Researcher: The target is an AraC-type DNA-binding protein from Weeksellaceae: MNIPLLKSCDIQKRDNQKNNFAVHNLSELVKEDLYIPKTPHKHSFFQILYVSRGAGIHYVDFQEWEIEDGTIFFLSPGQVHNLRFTSKNPEGIMINFNEDFFNDFLSQKDFINSLPVFSKSGKYGFRKVDSCKSELESTIAKILKVIKYDSLYKKQFIQTLVLEIVLMIAIKTKDENPENEIISNNYLLVKFEKLLEKYFMEAHHPKFYAAHLSVTSNYLNTLCKKLTGKTVGEVIRSRIVLEAKRLLVNSEYTISQIAYELYFEDNSYFTKFFKANTGLTPAEFRKSINK

The starting design is a 90-residue minibinder: MEPYLHMSIDELIEEIRKMLEELEEEHVEGDDPQDRQEYEDLQEQFNEFLAKYDSGDGNPDLLHFDLFDIFEMVIEFMEDYRRRRRRRRR

Predicted starting complex, target first:
């Protein structure tokens, strides 16, 4: 059982756009009430949301992000979000695309997923765009123009323009966080992060990851603390908690089913783990999000 | 099973203290420079935990998780060190 899963075809039916890609002018989308549901949801596609003018709150993976002029969000499949504008006529663009949208354009299939702005953790999926705003808006204007007409190479041109947006912001994010460049270039920590994403549901302890990396748990932990400020155990537990929160939003899952999905031996262990990391029991957390 | 649920923080502190004392008695600091460095790193991590725990700062349940991670690292080192030491004696 899942949180309401929005597929790109559910959004794209309002236009003559393809199932694997959709572009919406934000003012038209909100005006026609064709907007993403007001309740928490996730989707099977990537989304870029740029707000050129507007105010509101975007809830992404249980954090609040203020929307103001020049705000951009990158959402990956599986992230839980809820978008609420407090201004009446927001302006901007919403771009949705499937995981296979770039398959015939990029030789590296996982390239989009490998970018920090689209990480499954969502850490770099939000920013205010100040220094590159005019370049970003110029690219968006080209997308809006190209999408209106059928032309030879339309898809390839849109692929190019969307990739430009993604890379432009990814580069700016890296330039503004030089310590993250050092961390992302550390071979062992990059491999750890890949292993974590693959195994976090079933492997809850540092020694599993250290063994797969052919290092001691102490070595991995010391390196992780030095370069990130967090222990390996803290990083692992944070990822499990994020997934638990994502599963808890769906009222059709029982606490027992979530504990089982996350490889906890019983509900009491899961409840203690979740409360220690969040301050709330799973039931209390679920209640707090379903007001 | 989640073994940290079977030992209290105070029990884990005592077990880590005992293991580090046993390693000191086995002359870990005088053998191999790499073994000495790893022992000192583990000792530092334990002392940092104790400082945080004694100050009363932090969530007791999160401290429990952190301490268990230290406990497992000390066990891992002790087993590896004793295995290497036995080989050198042969």
């Amino acid at each position: 059982m899942n949180i309401p899963l929005l597929k790109s075809c559910d959004i794209q039916k309002r236009d003559n756009q393809k199932n694997n890609f959709a572009v919406h002018n934000l003012s038209e989308l909100v005006k026609e009430d064709l907007y993403i549901p007001k309740t928490p949801h996730k989707h099977s596609f990537f989304q870029i949301l740029y707000v050129s003018r507007g105010a509101g709150i975007h809830y992404v993976d249980f954090q609040e992000w203020e929307i103001e002029d020049g705000t951009i969000f990158f959402l990956s499949p599986g992230q839980v979000h809820n978008l609420r504008f407090t201004s009446k006529n927001p302006e901007g663009i919403m771009i949705n695309f499937n995981e296979d949208f770039f398959n015939d354009f990029l030789s590296q299939k996982d390239f989009i997923n490998s970018l920090p702005v689209f990480s499954k953790s969502g850490k770099y999926g939000f920013r205010k765009v100040d220094s590159c705003k005019s370049e970003l808006e110029s690219t968006i204007a080209k997308i809006l123009k190209v999408i209106k007409y059928d032309s030879l190479y339309k898809k390839q041109f849109i692929q190019t323009l969307v990739l430009e947006i993604v890379l432009m912001i990814a580069i700016k994010t890296k330039d503004e966080n030089p310590e993250n460049e050092i961390i992302s270039n550390n071979y062992l920590l990059v491999k750890f992060e890949k292993l974590l994403e693959k195994y976090f549901m079933e492997a809850h302890h540092p020694k599993f990851y250290a063994a797969h990396l052919s290092v001691t748990s102490n070595y991995l932990n010391t390196l992780c603390k030095k370069l990130t400020g967090k222990t390996v155990g803290e990083v692992i537990r944070s990822r499990i908690v994020l997934e638990a929160k994502r599963l808890l939003v769906n009222s059709e899952y029982t606490i027992s089913q979530i504990a089982y999905e996350l490889y906890f031996e019983d509900n009491s262990y899961f409840t203690k783990f979740f409360k220690a990391n969040t301050g709330l029991t799973p039931a209390e957390f679920r209640k707090s999000i379903n007001k | 099973m989640e073994p940290y649920l079977h030992m209290s923080i105070d029990e884990l502190i005592e077990e880590i203290r005992k293991m580090l004392e046993e390693l000191e008695e086995e002359h870990v600091e005088g053998d191999d420079p790499q073994d000495r460095q790893e022992y000192e790193d583990l000792q530092e991590q334990f002392n940092e935990f104790l400082a945080k725990y004694d100050s009363g700062d932090g969530n007791p349940d999160l401290l429990h998780f952190d301490l268990f991670d230290i406990f497992e690292m000390v066990i891992e080192f002790m087993e590896d060190y004793r295995r290497r030491r036995r080989r050198r004696r042969r």

What is the site like?

Modeller: Binder helices 3 and 4 meet a polar stretch around target Ser217, Asn218 and Asn221. Helix 4 also reaches target Pro206, Arg237, Phe273 and Ala276, while helix 1 lies against target Tyr269. All structures and binding outcomes here are computed rather than measured.

Researcher: How do you rate N59Y/L62F?

Modeller: Most likely harmful, the predictions say. Binder Leu62 in helix 4 rests against target Ala276 and Asn277, whereas phenylalanine only grazes Ala276. Binder loop residue 59 loses its faint contact with that alanine. The rings may fit poorly, but neither substitution is isolated. Both are dropped.

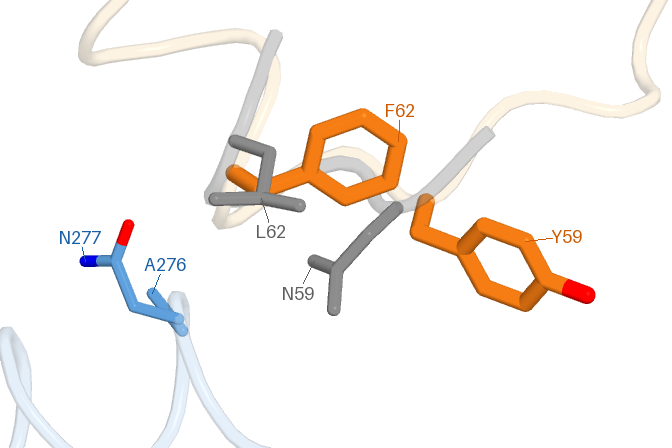
N59Y/L62F near target Ala276 and Asn277, with old side chains gray, new ones orange and target residues blue. These views use one predicted model apiece and draw its polar contacts as dashes; the text counts only contacts that most of the models share.

Researcher: Does Q45Y make a worse binder than the parent sequence?

Modeller: No, predicted binding is about the same. Binder Gln45 in helix 3 hydrogen-bonds to target Asn218 and Asn221. Tyrosine bonds to target Asn221 and Thr222, perhaps an even trade, while binder Glu2 leaves target Tyr269. Glutamine stays.

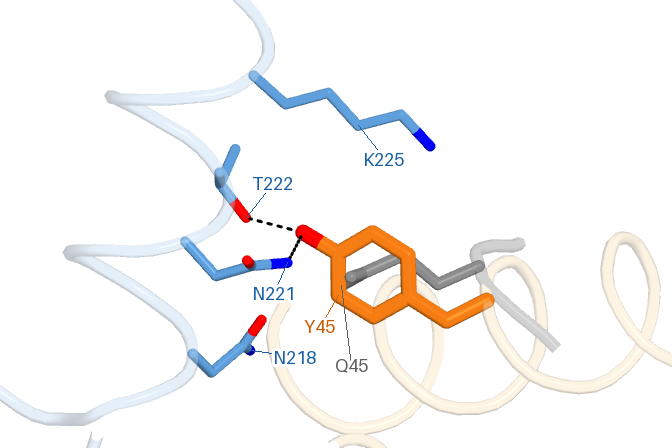
Q45Y with target Asn218, Asn221, Thr222 and Lys225.

Researcher: Is binding enhanced in the Y4F mutant?

Modeller: No, it is essentially unaltered in the model. Binder Tyr4 in helix 1 brushes target Phe273; without the hydroxyl, the ring settles against target Tyr269. Binder Glu2 also nears the like-charged target Glu265. The substitution is not kept.

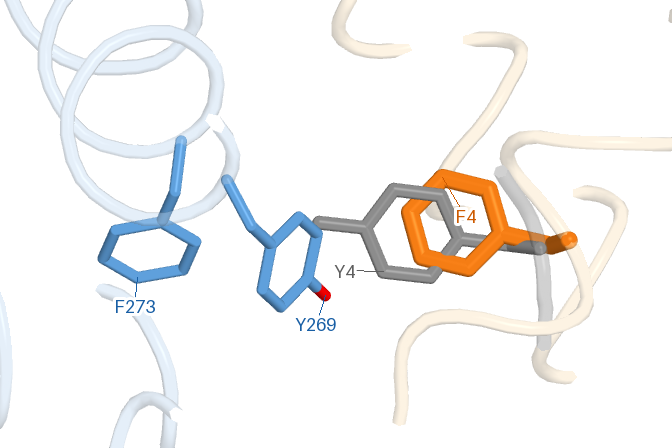
Y4F with target Tyr269 and Phe273.

Researcher: Does E76M tighten or loosen binding?

Modeller: It is predicted to loosen it greatly. Binder Glu76 in helix 4 hydrogen-bonds to both the backbone and side chain of target Ser217. Methionine lacks the carboxylate that accepts those bonds, which may be why this mutant cannot be placed reliably. Glutamate stays.

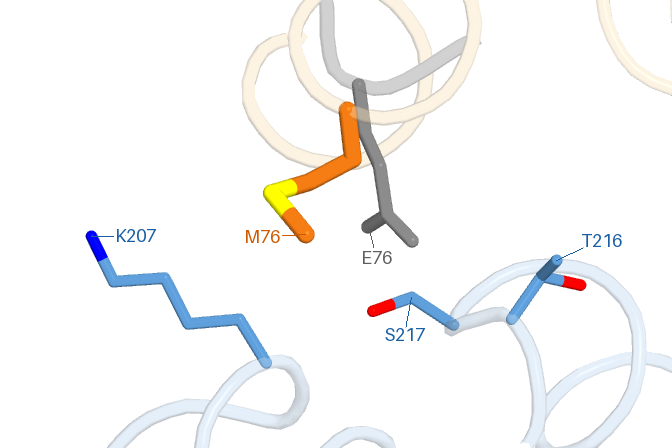
E76M with target Lys207, Thr216 and Ser217.

Researcher: Is E38Q/Q45E beneficial, detrimental or neutral?

Modeller: Neutral, as modelled. In binder helix 3, residue 38 skims target Thr216 and Asn218 either way. Residue 45 exchanges its hydrogen bonds for a salt bridge with target Lys225, again suggesting that its polar contacts are interchangeable. The parent sequence stands.

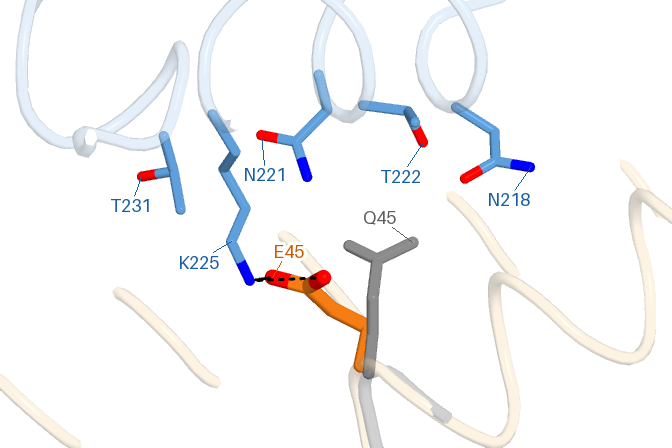
Q45E with target Asn218, Asn221 and Lys225.

Researcher: Is the effect of M73F on affinity positive, negative or null?

Modeller: The predicted effect is positive. Binder Met73 in helix 4 lies against target Ser217, Asn218 and Asn221. Phenylalanine keeps those contacts and adds target Pro206. Its broad, rigid ring probably fills the space better, and proline offers a good nonpolar partner. This mutant becomes the parent sequence.

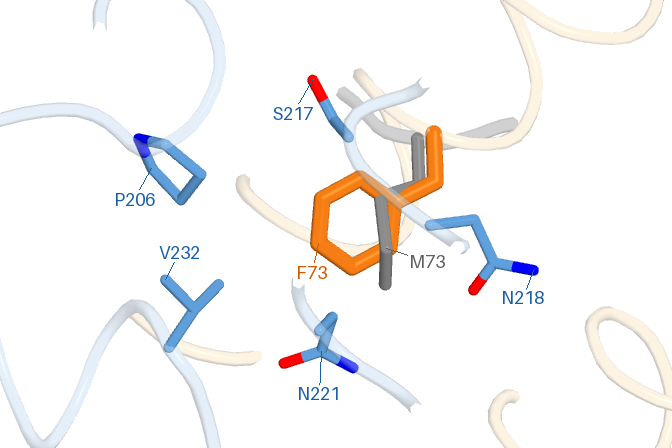
M73F with target Pro206, Ser217, Asn218 and Asn221.

Researcher: How does E2L/E76R rate?

Modeller: Very harmful by prediction, so it is discarded. In the parent sequence, binder Glu2 touches target Glu265 despite their like charges, and binder Glu76 contacts target Thr216 while bonding to Ser217. The mutant has no dependable placement. Arginine cannot accept glutamate's hydrogen bonds, a plausible cause, though E2L may contribute.

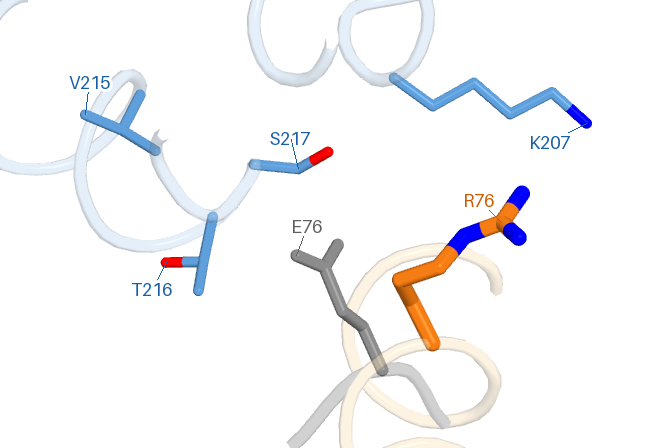
E76R with target Lys207, Thr216 and Ser217.

Researcher: Is the binder worse after D61L?

Modeller: No, it is expected to bind about as well. Binder Asp61 in helix 4 touches target Ala276, and leucine also reaches target Lys272. Other gains come with losses, including binder Asp69's salt bridge to target Arg237 and binder Phe73's contact with target Pro206. These may cancel out. Aspartate stays.

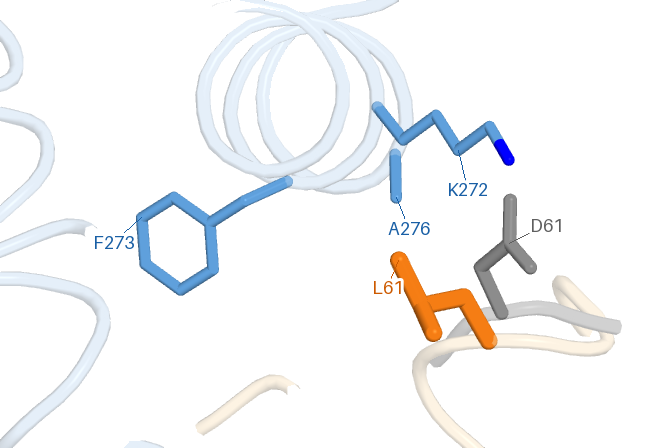
D61L with target Lys272, Phe273 and Ala276.

Researcher: Does L5I/E76R enhance binding?

Modeller: No, predicted binding is sharply diminished. Binder Leu5 in helix 1 leans on target Tyr269, but the mutant's position is too uncertain to say what isoleucine does. Losing the carboxylate that holds target Ser217 is again the suspect. Neither substitution is kept.

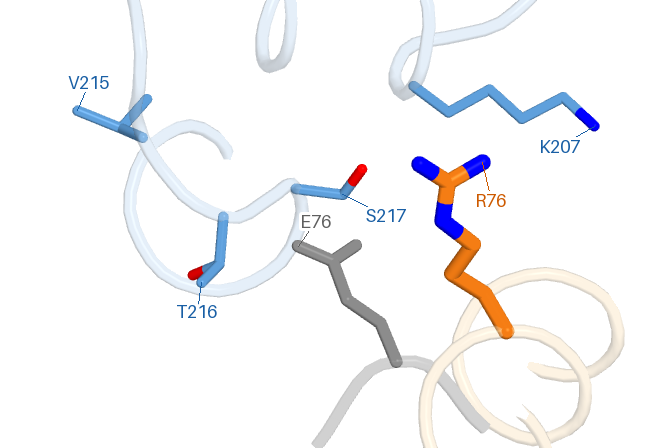
E76R with target Val215, Thr216 and Ser217.

Researcher: With D41N/F71R, is binding tightened or loosened?

Modeller: Tightened, by the look of the prediction. Binder Asp41 in helix 3 hardly reaches target Asn218, whereas asparagine, whose amide can both donate and accept, hydrogen-bonds to it. Binder residue 71 in helix 4 makes no lasting target contact before or after. The new bond could explain the gain, but neither substitution appears alone. Both enter the parent sequence.

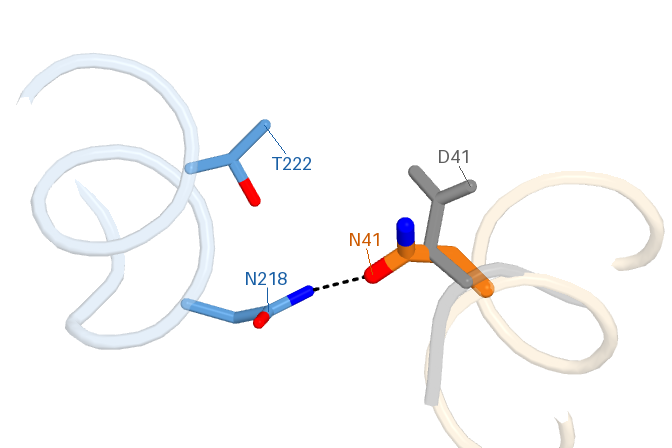
D41N with target Asn218 and Thr222.

Researcher: Which label fits N59E/D80N: beneficial, detrimental or neutral?

Modeller: Neutral, as computed. Binder loop residue 59 still only grazes target Ala276, and binder residue 80 goes from no stable contact to brushing target Thr216. Both seem peripheral, and the parent sequence is unchanged.

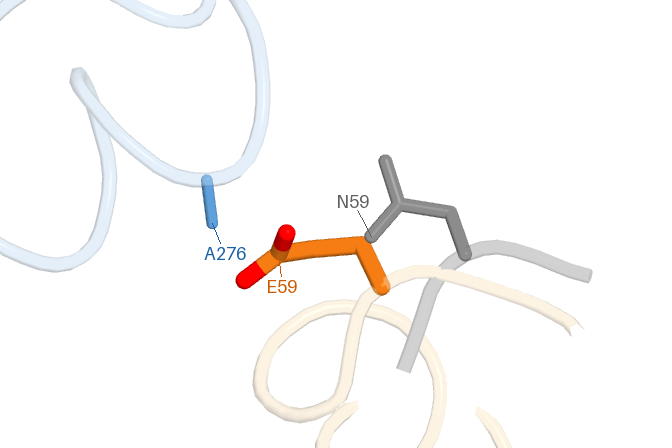
N59E with target Ala276.

Researcher: What effect does F73N have on affinity?

Modeller: A strongly negative one in the model. Of the ring's target partners, asparagine keeps only Ser217, losing Pro206, Asn218 and Asn221. Binder Asn41 also loses its bond to target Asn218. Despite polar surroundings, position 73 apparently needs nonpolar bulk. Phenylalanine stays.

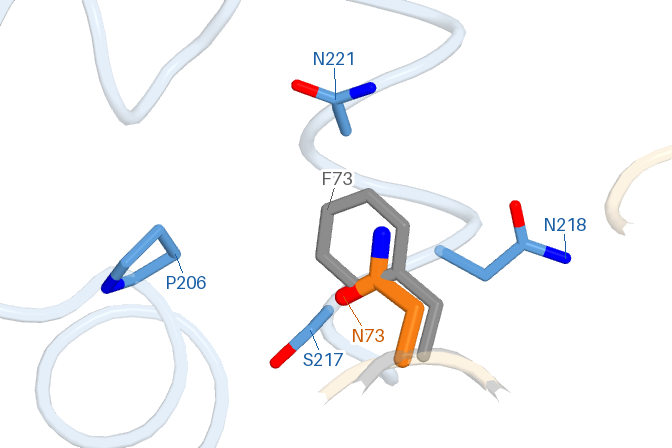
F73N with target Pro206, Ser217, Asn218 and Asn221.

Researcher: How would you rate D69E/E76L?

Modeller: Most likely very harmful, going by the prediction. In binder helix 4, Glu69 keeps aspartate's salt bridge with target Arg237 but loses target Pro206. Binder Leu76 touches target Lys207 instead of Thr216 and Ser217, and binder Asn41 and Phe73 both lose target Asn218. This fits the other replacements of Glu76, although D69E may share the blame. Both are dropped.

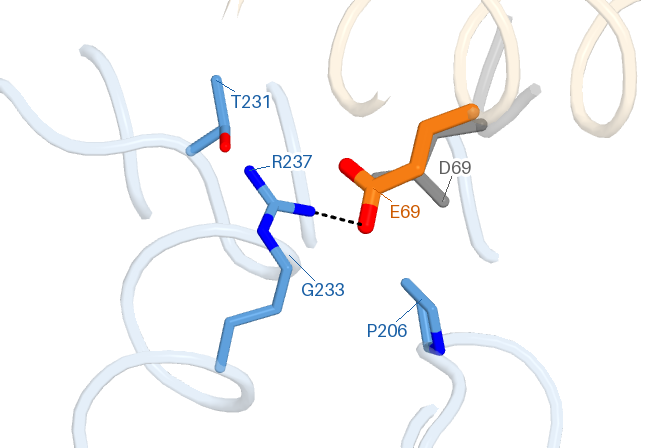
D69E with target Pro206 and Arg237.

Researcher: Is E48A/E76R a worse binder than the parent sequence?

Modeller: Yes, it is predicted to bind far worse, with no trustworthy bound arrangement. Binder Glu48 in helix 3 only skims target Lys225 in this parent sequence, so losing binder Glu76's bonds to target Ser217 seems the likelier cause. Neither substitution is carried forward.

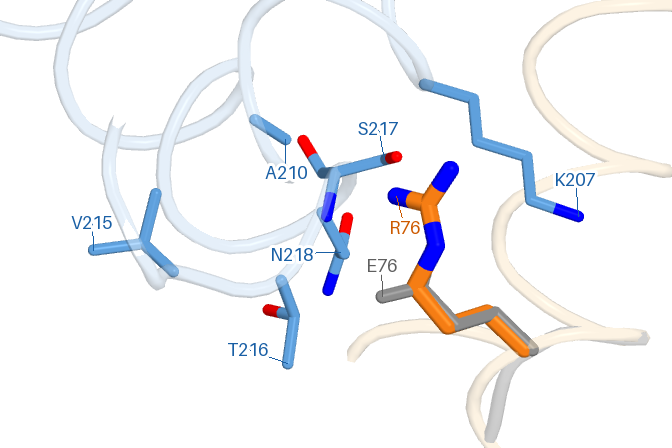
E76R laid onto the earlier design's pose, with target Lys207, Thr216 and Ser217.

Researcher: Is binding enhanced by L42F/F68P?

Modeller: No, modelled binding is greatly diminished. Binder Leu42 in helix 3 sits against target Asn218, and binder Phe68 lightly touches target His205. Proline could disrupt helix 4, or phenylalanine could crowd Asn218, but the mutant gives no reliable complex to distinguish these. It is set aside.

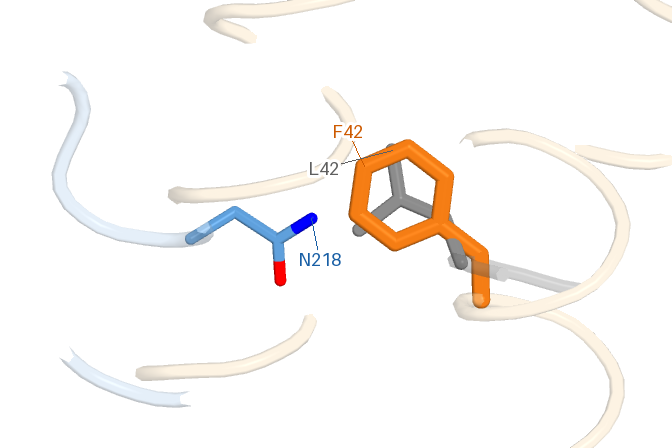
L42F with target Asn218.

Researcher: Which design is best overall?

Modeller: The one carrying D41N/F71R/M73F, with a confident modelled interface and far better predicted binding than the start: MEPYLHMSIDELIEEIRKMLEELEEEHVEGDDPQDRQEYENLQEQFNEFLAKYDSGDGNPDLLHFDLFDIREFVIEFMEDYRRRRRRRRR

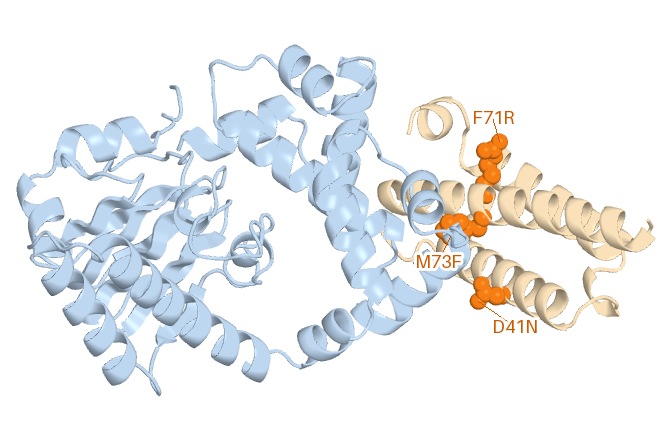
The whole final complex, with the target pale blue, the binder pale orange and the D41N/F71R/M73F side chains as orange spheres.

Researcher: What does this target want from a binder?

Modeller: The predictions favor glutamate at binder position 76 to hydrogen-bond with target Ser217, and phenylalanine at 73 to span target Pro206, Ser217, Asn218 and Asn221. They also favor binder Asn41, bonded to target Asn218, together with binder Arg71. The best design retains binder Asp66 and Asp69 opposite target Arg237, binder Phe65 on target Phe273 and binder Leu62 on target Ala276, though their individual contributions are not isolated.

Binder positions 4, 45 and 61 tolerate the substitutions tried, without gain. The predictions argue against nonpolar or positive side chains at 76, a small polar one at 73, and the pairs N59Y/L62F and L42F/F68P.